Nanobody edits at the surface of a SnoaL-like protein

The target is a SnoaL-like domain-containing protein from Flavobacteriaceae, and the sequence used may be a single domain of it.

Target sequence: MEDFKKIWNDWCESWTITNNTEREQELQKFIAEDFKYTDPLQAVNGRAQISDYIGQFQEQFPGTTFVPTKILSHHDRYLIKWDMLNEKNEVVDDGTSFALVEDNRLKDITGFFDVENYPNL

Starting nanobody (VHH) sequence: EVQLVESGGGLVQAGGSLRLSCAASGSLIMFSTVGWYRQAPGKQRVVVASIKPDGSTKYSNSVKGRFTISRDNAKNTVYLQMNSLKPEDTAVYYCWLKIVFGGEYWGQGTQVTVSS

Structure prediction before any mutation:
């Protein structure tokens, strides 16, 4: 659990690194080479693609951070509840991620948060 | 500022086809649910189709099987392919965009007129 909390903190901090090359270099320290990331907006594979996706996210939501509020785990599987904070550190949304760890590296992250399809359909 | 530009409207005979486009600024389509609404003269604006960032779609019963919504994230554009058009499809069609974690925006509208 303590090892995972450090990995998850490093993962959350990678979403604040604005230089794409620097971000990818930090990510390679704790994500697998064949890392898979999926959320309601995008599915990407590998270190370069996730670094690029984070950069696109930062362009749209500058100054955004993610803070874990609860971590549950069993059998090297992790469920993380998190808050999304704006640049003023106000909570503006929340979500849940499922993470797999292999060889002390993040192997797979699946994020879940609401995306309304359409309110009157 | 978010800008939505609709195009592709016009006059068409019943049974014909039109393709509407909605181009958005920046990379907004990637982070948004997008839909098409229409408003016939004297009627309320109603939804006809929507598409989520993951590609999942929904349609009103009145257009199912005739209209197809699609997205192209690389071009930051959403399309509405309208086939087998009927006079009752005559309306101003509006692009609608809801940014995940953000606000919603409307285009100016494009007129579609279907003659009998």
């Amino acid at each position: 659990m303590e090892d995972f909390k450090k990995i998850w903190n490093d993962w959350c901090e990678s979403w604040t690194i604005t230089n794409n090359t620097e971000r990818e270099q930090e990510l390679q320290k704790f994500i697998a080479e064949d890392f898979k990331y999926t959320d309601p907006l995008q599915a990407v594979n590998g270190r370069a693609q996730i670094s690029d996706y984070i950069g696109q996210f930062q362009e749209q939501f500058p100054g955004t951070t993610f803070v874990p509020t609860k971590i549950l785990s069993h059998h090297d599987r992790y469920l993380i509840k998190w808050d999304m904070l704006n640049e003023k550190n106000e909570v503006v949304d929340d979500g849940t991620s499922f993470a797999l760890v292999e060889d002390n590296r993040l192997k797979d992250i699946t994020g879940f948060f609401d995306v309304e399809n359409y309110p009157n359909l | 500022e978010v800008q939505l530009v609709e195009s592709g409207g016009g006059l068409v005979q019943a049974g014909g086809s039109l393709r509407l486009s909605c181009a958005a600024s920046g990379s907004l389509i990637m982070f948004s649910t997008v839909g098409w609404y229409r408003q016939a003269p004297g009627k309320q604006r109603v939804v006809v189709a929507s598409i989520k960032p993951d590609g999942s779609t929904k349609y009103s019963n009145s257009v199912k099987g005739r209209f197809t919504i699609s997205r192209d994230n690389a071009k930051n554009t959403v399309y509405l392919q309208m086939n087998s058009l009927k006079p009752e499809d005559t309306a101003v069609y509006y692009c609608w965009l809801k940014i995940v974690f953000g606000g919603e925006y409307w285009g100016q509208g494009t007129q579609v007129t279907v003659s009998s």

Both chains are numbered sequentially, without an antibody numbering scheme. The site on the target includes a helical stretch (Tyr53, Gln56, Phe57, Glu59, Gln60), strand residues (Gln42, Met84, Asp93) and loops bearing Pro40, Leu41, Phe61, Phe113 and most of the C-terminal tail from Val115 to Leu121. All structures and effects on binding described here are computed predictions, not measurements. Each trial edits the nanobody and is compared with the best design so far, called the reference.

Trial 1 makes the edit S27Y in CDR1, where the serine only grazes target Gln60. The edit is predicted to destabilize the complex. The variant cannot be placed reliably on the target, so its contacts are unknown, although an aromatic ring may be too bulky beside the helix.

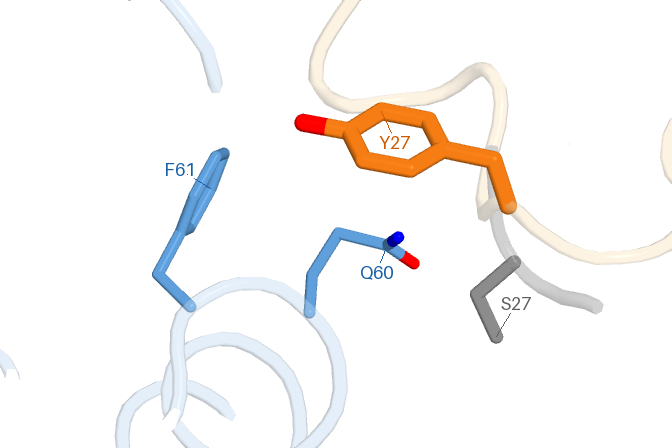
S27Y overlaid on the reference pose near target Gln60 and Phe61, with the old side chain gray, the new one orange and target residues blue. Throughout, dashed lines are the polar contacts of just the one model drawn; the text follows the consensus of the predictions, so the two can differ.

Trial 2 combines F31H, S50A and D54W. Binder Phe31 in CDR1 lies among target Leu41, Tyr53, Gln56, Phe57, Gln60 and Phe61. In CDR2, Ser50 hydrogen bonds to target Asn117 and Asp54 brushes target Pro40. The combination is predicted to be strongly deleterious. No dependable binding mode emerges. A polar histidine in a largely hydrophobic pocket, the missing hydroxyl and the bulky tryptophan could each contribute.

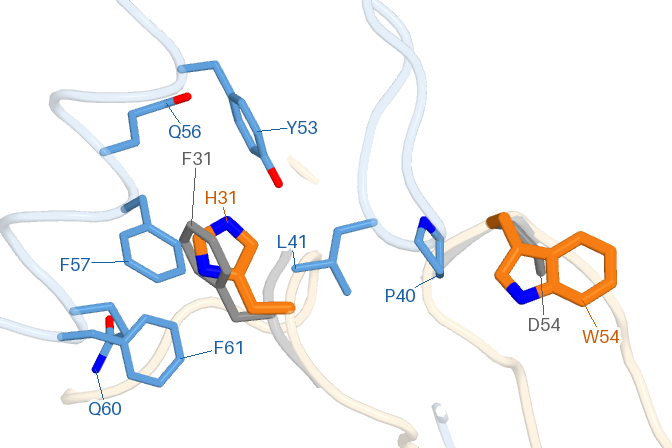
F31H and D54W overlaid on the reference pose, with target Pro40, Leu41, Tyr53, Phe57 and Phe61.

Trial 3 introduces S56N at a CDR2 position with no persistent target contact. The change is predicted to be neutral, and the reference stays. Asparagine finds no partner either, as expected for a position facing solvent, while binder Pro53 loses contact with target Val115.

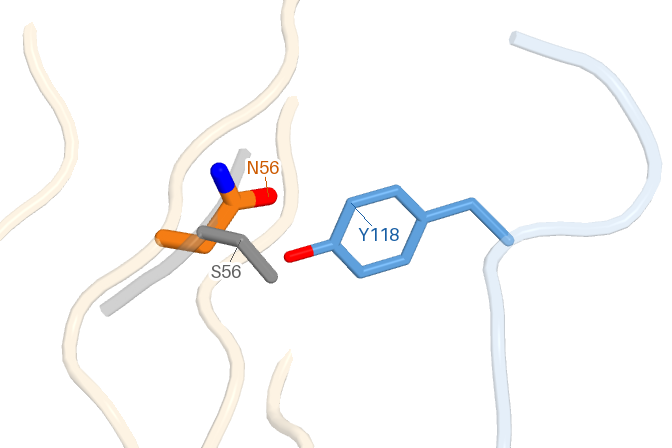
S56N and target Tyr118.

Trial 4, K58E, replaces a CDR2 lysine that rests against target Leu121. This is predicted to destabilize the complex severely, and the variant's position becomes uncertain. The target is acidic and Leu121 is its last residue, so a negative charge here may be repelled.

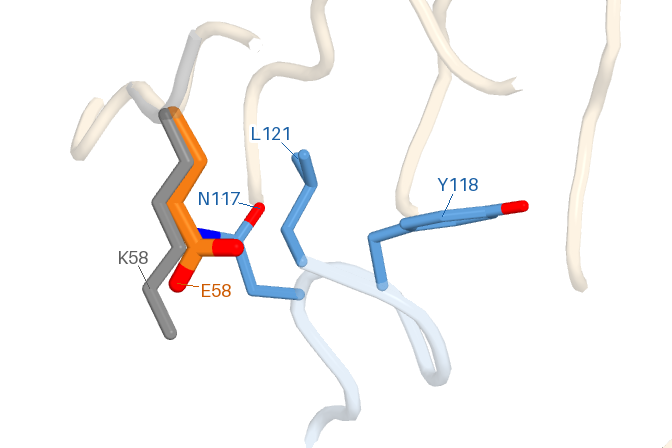
K58E overlaid on the reference pose, with target Asn117, Tyr118 and Leu121.

Trial 5 tests D54I alone, at the aspartate that lightly touches target Pro40. The edit is predicted to be harmful. With no trustworthy pose, contacts cannot explain this, but aspartate often supports tight turns that a β-branched residue fits poorly.

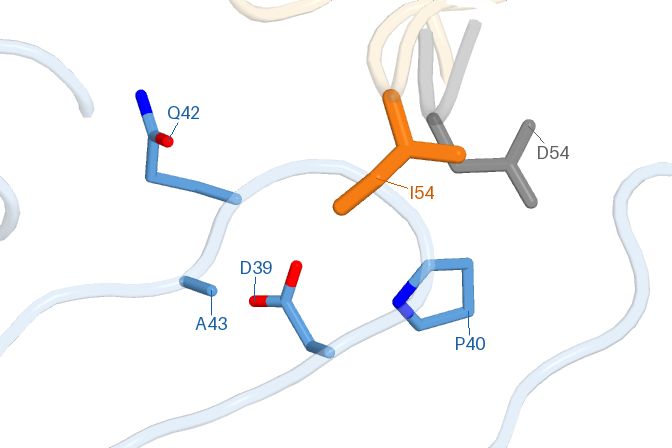
D54I overlaid on the reference pose, with target Asp39, Pro40, Gln42 and Ala43.

Trial 6, F31W, enlarges the ring held between target Leu41, Tyr53, Gln56, Phe57, Gln60 and Phe61. It is predicted to be harmless but no improvement, and is not kept. Tryptophan retains the same partners, but the nanobody shifts. Binder Met30 leaves target Gln42, Tyr53 and Gln56, while binder Thr33, Tyr37 and Ser50 make new contacts with the target's tail. These gains and losses may cancel.

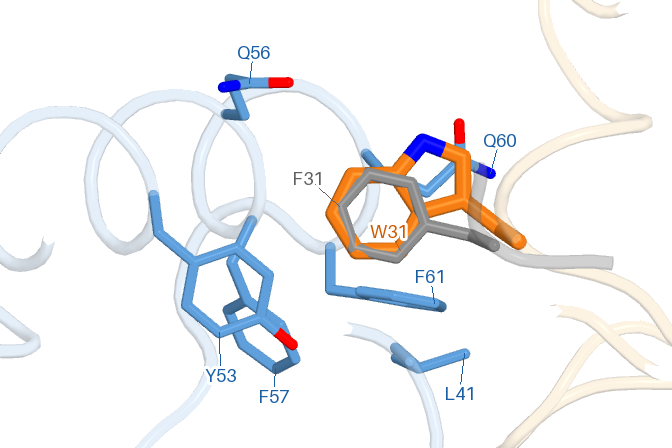
F31W among target Leu41, Tyr53, Gln56, Phe57, Gln60 and Phe61.

Trial 7 applies S56F to the serine that has no regular partner. The predicted effect is neutral, leaving the reference unchanged. Even phenylalanine makes no lasting contact, which suggests that this position lies outside the interface. Elsewhere, binder Trp96 gains target Pro119, and some other tail contacts lapse.

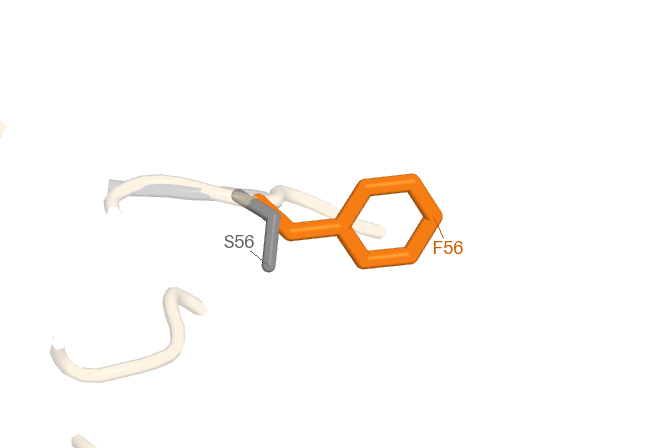
S56F, with no target residue near enough to be drawn.

Trial 8 makes K52H in CDR2, where the lysine lies against target Asn117. This is predicted to leave the stability of the complex about the same, and is set aside. Histidine meets target Tyr118 instead, while binder Tyr37 and Trp96 lose that residue. Binder Val47 and Ser50 pick up target Pro119, so tail contacts seem to be traded with no net gain.

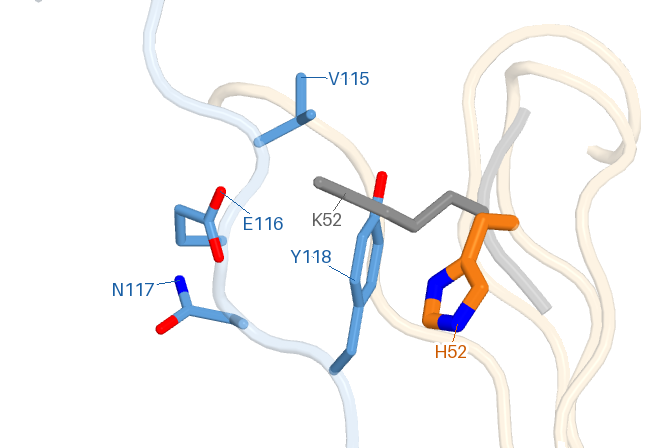
K52H beside target Val115 to Tyr118.

Trial 9 groups K52N, P53N and I99L. Binder Lys52 contacts target Asn117, Pro53 contacts target Leu41 and Val115, and Ile99 in CDR3 contacts target Phe61. Together the edits are predicted to be neutral, and none is retained. Binder Asn52 turns to Tyr118, Asn53 keeps only Leu41, and Leu99 still meets Phe61. Opposing individual effects cannot be excluded.

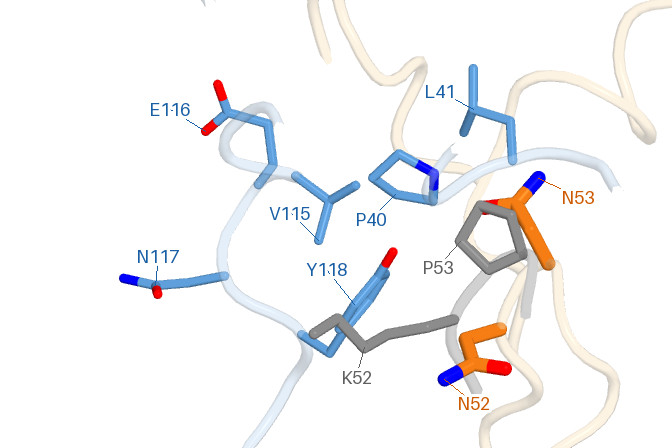
K52N and P53N near target Pro40, Leu41 and Val115 to Tyr118.

Trial 10, K52L, again replaces the lysine next to target Asn117. The edit is predicted to stabilize the complex, and the variant becomes the reference. Leucine lies against target Tyr118. In CDR1, Ser27 and the Leu28 backbone now hydrogen bond to target Gln60, and Leu28 touches target Glu59, although binder Thr33 loses its bond to the Glu116 backbone. Histidine and asparagine also reach Tyr118, so any advantage probably comes from leucine's nonpolar surface or the accompanying CDR1 contacts.

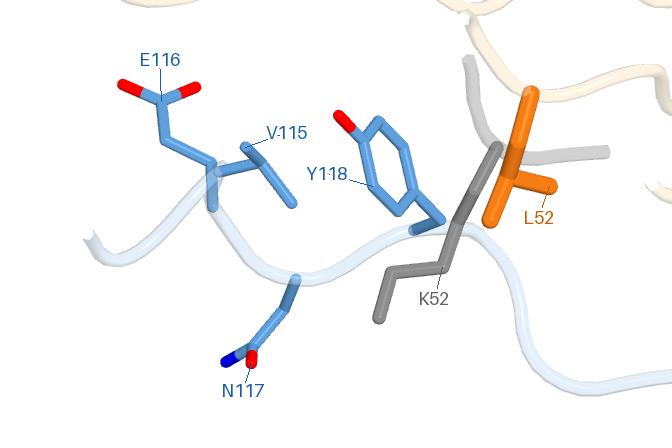
K52L beside target Val115 to Tyr118.

Trial 11 adds a hydroxyl with F101Y, at a CDR3 ring that sits against target Phe61, Met84, Asp93 and Phe113. The edit is predicted to be very harmful. Tyrosine hydrogen bonds to Asp93 but loses Phe113. Satisfying the hydroxyl may pull the ring out of its hydrophobic seat, at a cost the new bond does not repay.

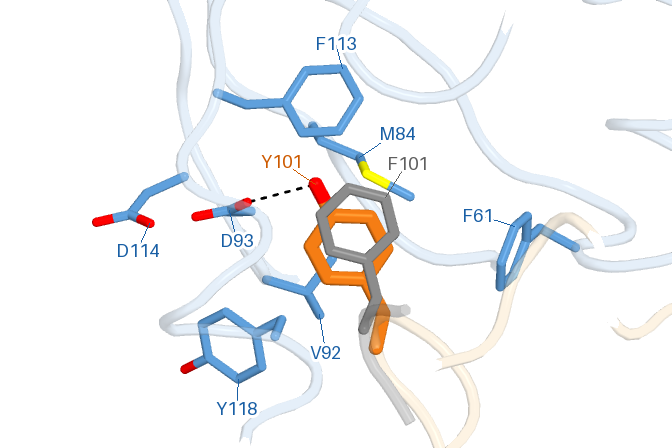
F101Y with target Phe61, Met84, Asp93 and Phe113.

Trial 12, G102L, puts a side chain on a CDR3 glycine that has no consistent target contact. A large destabilization of the complex is predicted. Leucine reaches target Phe61, but the pose moves. Binder Leu28 loses target Glu59, and target Leu121 passes from binder Val47 to Tyr37 and Trp106. Glycine may allow a loop shape that seats the neighboring ring.

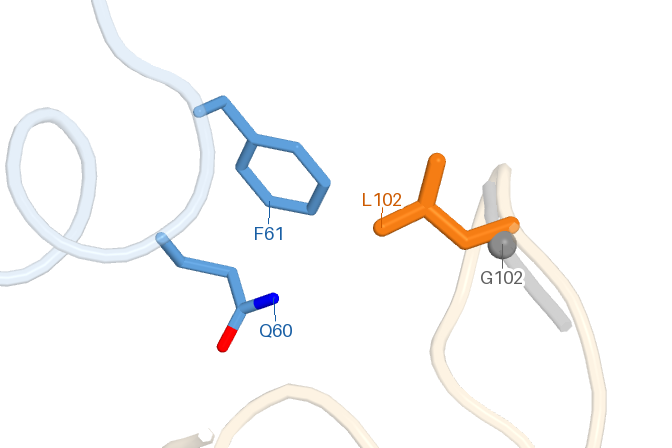
G102L near target Gln60 and Phe61.

Trial 13 combines L28H, P53Y and F101W. Binder Leu28 touches target Glu59 and bonds to Gln60 through its backbone, Pro53 touches target Leu41, and Phe101 contacts target Phe61, Met84, Asp93 and Phe113. The set is predicted to be beneficial, and all three edits enter the reference. Binder His28 adds a hydrogen bond to Glu59 and contact with Gln56, while binder Tyr53 spans Leu41 and Val115. Trp101 keeps the phenylalanine's partners, reaches Leu41 and hydrogen bonds to Asp93. This trial alone cannot apportion the credit.

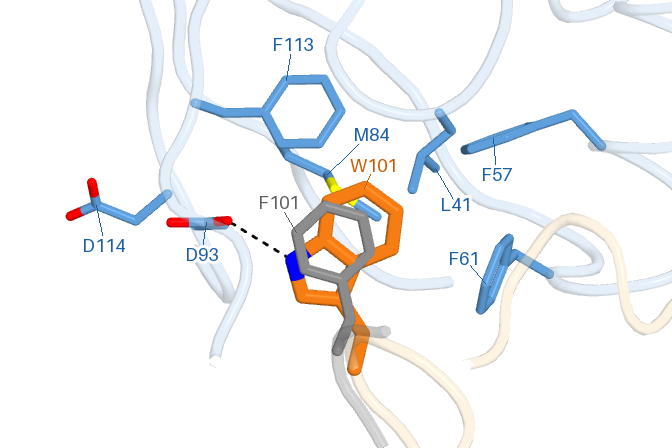
F101W with target Leu41, Phe57, Phe61, Met84, Asp93 and Phe113.

Trial 14, W101F, reverses only the edit at the ring spanning target Leu41, Phe61, Met84, Asp93 and Phe113. The reversal is predicted to be deleterious, so tryptophan stays. Phenylalanine gives up Leu41 and the Asp93 hydrogen bond. Unlike tyrosine, the indole apparently can donate that bond while staying against Phe113.

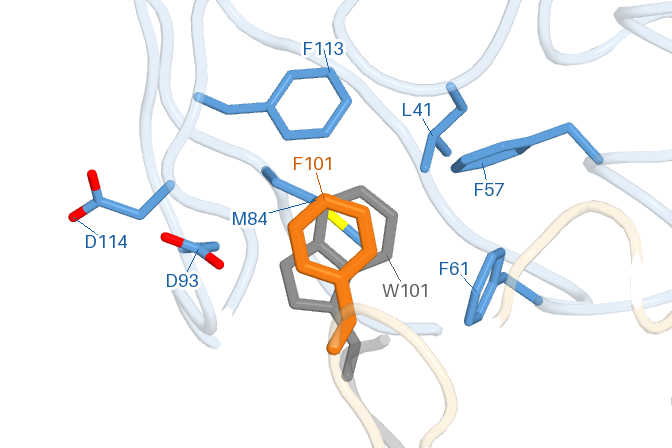
W101F with target Leu41, Phe57, Phe61, Met84, Asp93 and Phe113.

Trial 15 tests W101D in the same pocket, where the indole bonds to target Asp93. It is predicted to destabilize the complex greatly, and no credible placement results. Aspartate would likely leave the hydrophobic pocket unfilled and set a negative charge beside another.

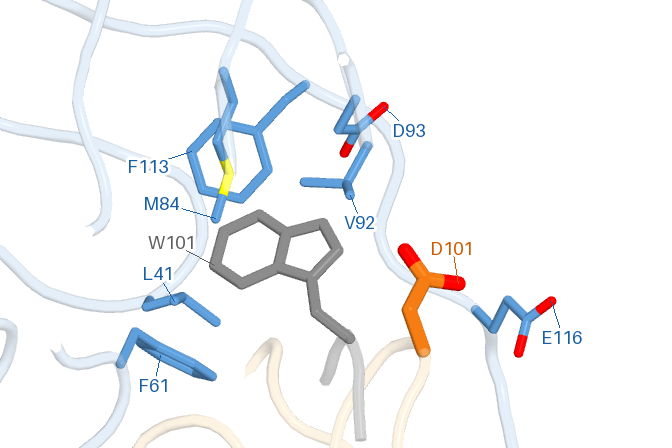
W101D overlaid on the reference pose, with target Leu41, Phe61, Met84, Asp93 and Phe113.

Trial 16 makes T33V in CDR1, where the threonine now only skims target Glu116, Tyr118 and Pro119. This edit is predicted to be helpful and is carried forward. Valine settles against Tyr118. With the earlier hydrogen bond already gone, exchanging the hydroxyl for a methyl probably costs little and better suits the aromatic neighbor.

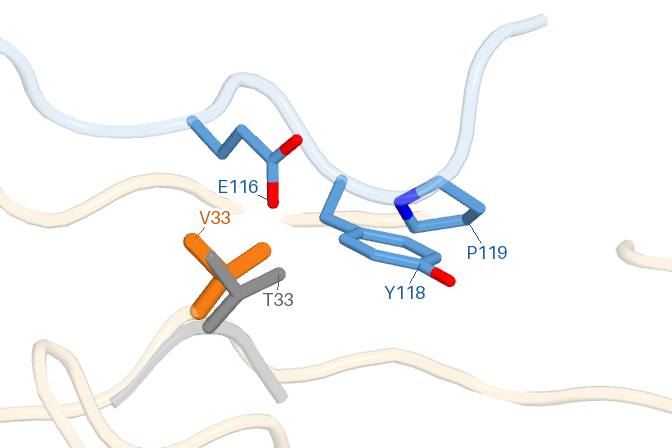
T33V with target Glu116, Tyr118 and Pro119.

Trial 17 repeats W101F in the new reference, whose tryptophan touches target Phe57 as well as its earlier partners. The edit is again predicted to be harmful. The smaller ring misses Leu41 and Phe57 and cannot bond to Asp93, supporting the same interpretation in a second background.

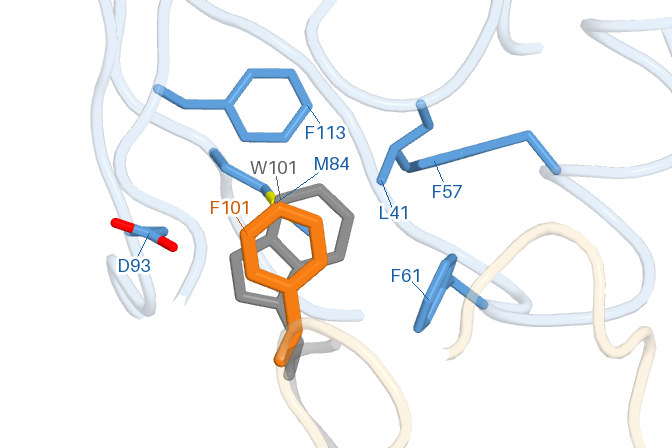
W101F with target Leu41, Phe57, Phe61, Met84, Asp93 and Phe113.

Trial 18, H28S, shortens the CDR1 residue that rests on and hydrogen bonds to target Glu59, with its backbone bonded to Gln60. Serine is predicted to destabilize the complex and is not adopted. The backbone bond survives and binder Val100 gains target Phe61, but contact with Glu59 disappears. Serine is probably too short to reach the carboxylate.

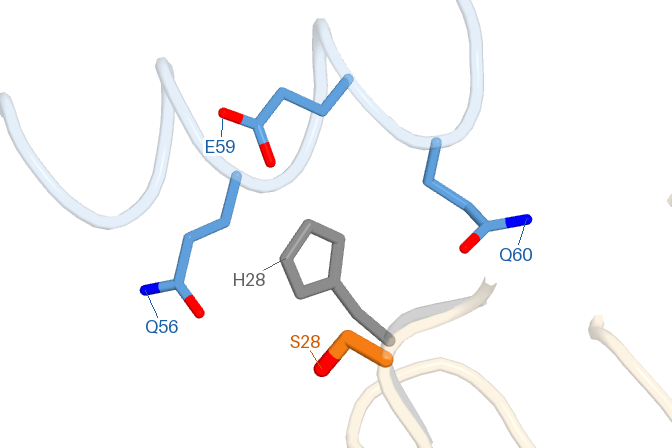
H28S with target Gln56, Glu59 and Gln60.

The best design overall is the one from trial 16, carrying L28H, T33V, K52L, P53Y and F101W. It is predicted to be far more favorable than the starting nanobody, and its interface is modelled with confidence. In this model, binder Leu52 contacts target Asn117, while binder Val33 and Trp96 cover Tyr118.

Final sequence: EVQLVESGGGLVQAGGSLRLSCAASGSHIMFSVVGWYRQAPGKQRVVVASILYDGSTKYSNSVKGRFTISRDNAKNTVYLQMNSLKPEDTAVYYCWLKIVWGGEYWGQGTQVTVSS

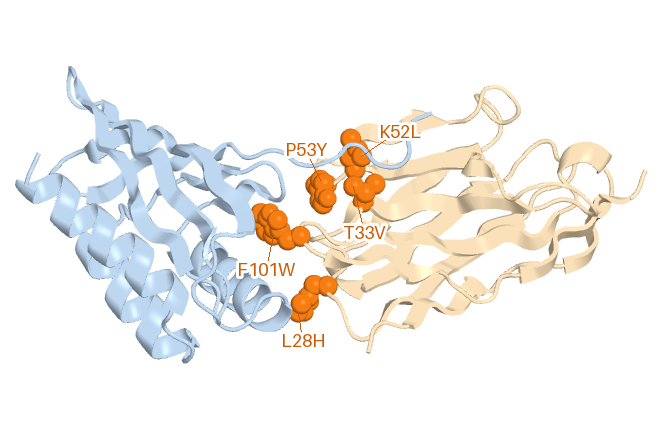
The final complex, with the target pale blue, the nanobody pale orange and side chains that differ from the start as orange spheres.

The predictions favor aromatic anchors at binder positions 31 and 101. At 101, tryptophan does best among the residues tried, filling the target's pocket of Leu41, Phe57, Phe61, Met84 and Phe113 while bonding to Asp93. At 31, phenylalanine or tryptophan suits the patch around target Tyr53, Phe57 and Phe61. Along the target helix, the models favor a small serine at 27 beside Gln60 and a histidine at 28 that reaches Glu59. Facing the tail, they favor nonpolar side chains at 33 and 52 and keeping lysine at 58. Binder Tyr53 covers target Leu41 and Val115, though its own contribution is untested, and position 56 appears indifferent.

The predictions disfavor acidic residues at binder positions 58 and 101, tyrosine at 27 or 101, isoleucine in place of Asp54, and leucine in place of Gly102. A new contact or hydrogen bond tends to be favored only when the aromatic anchors stay well seated.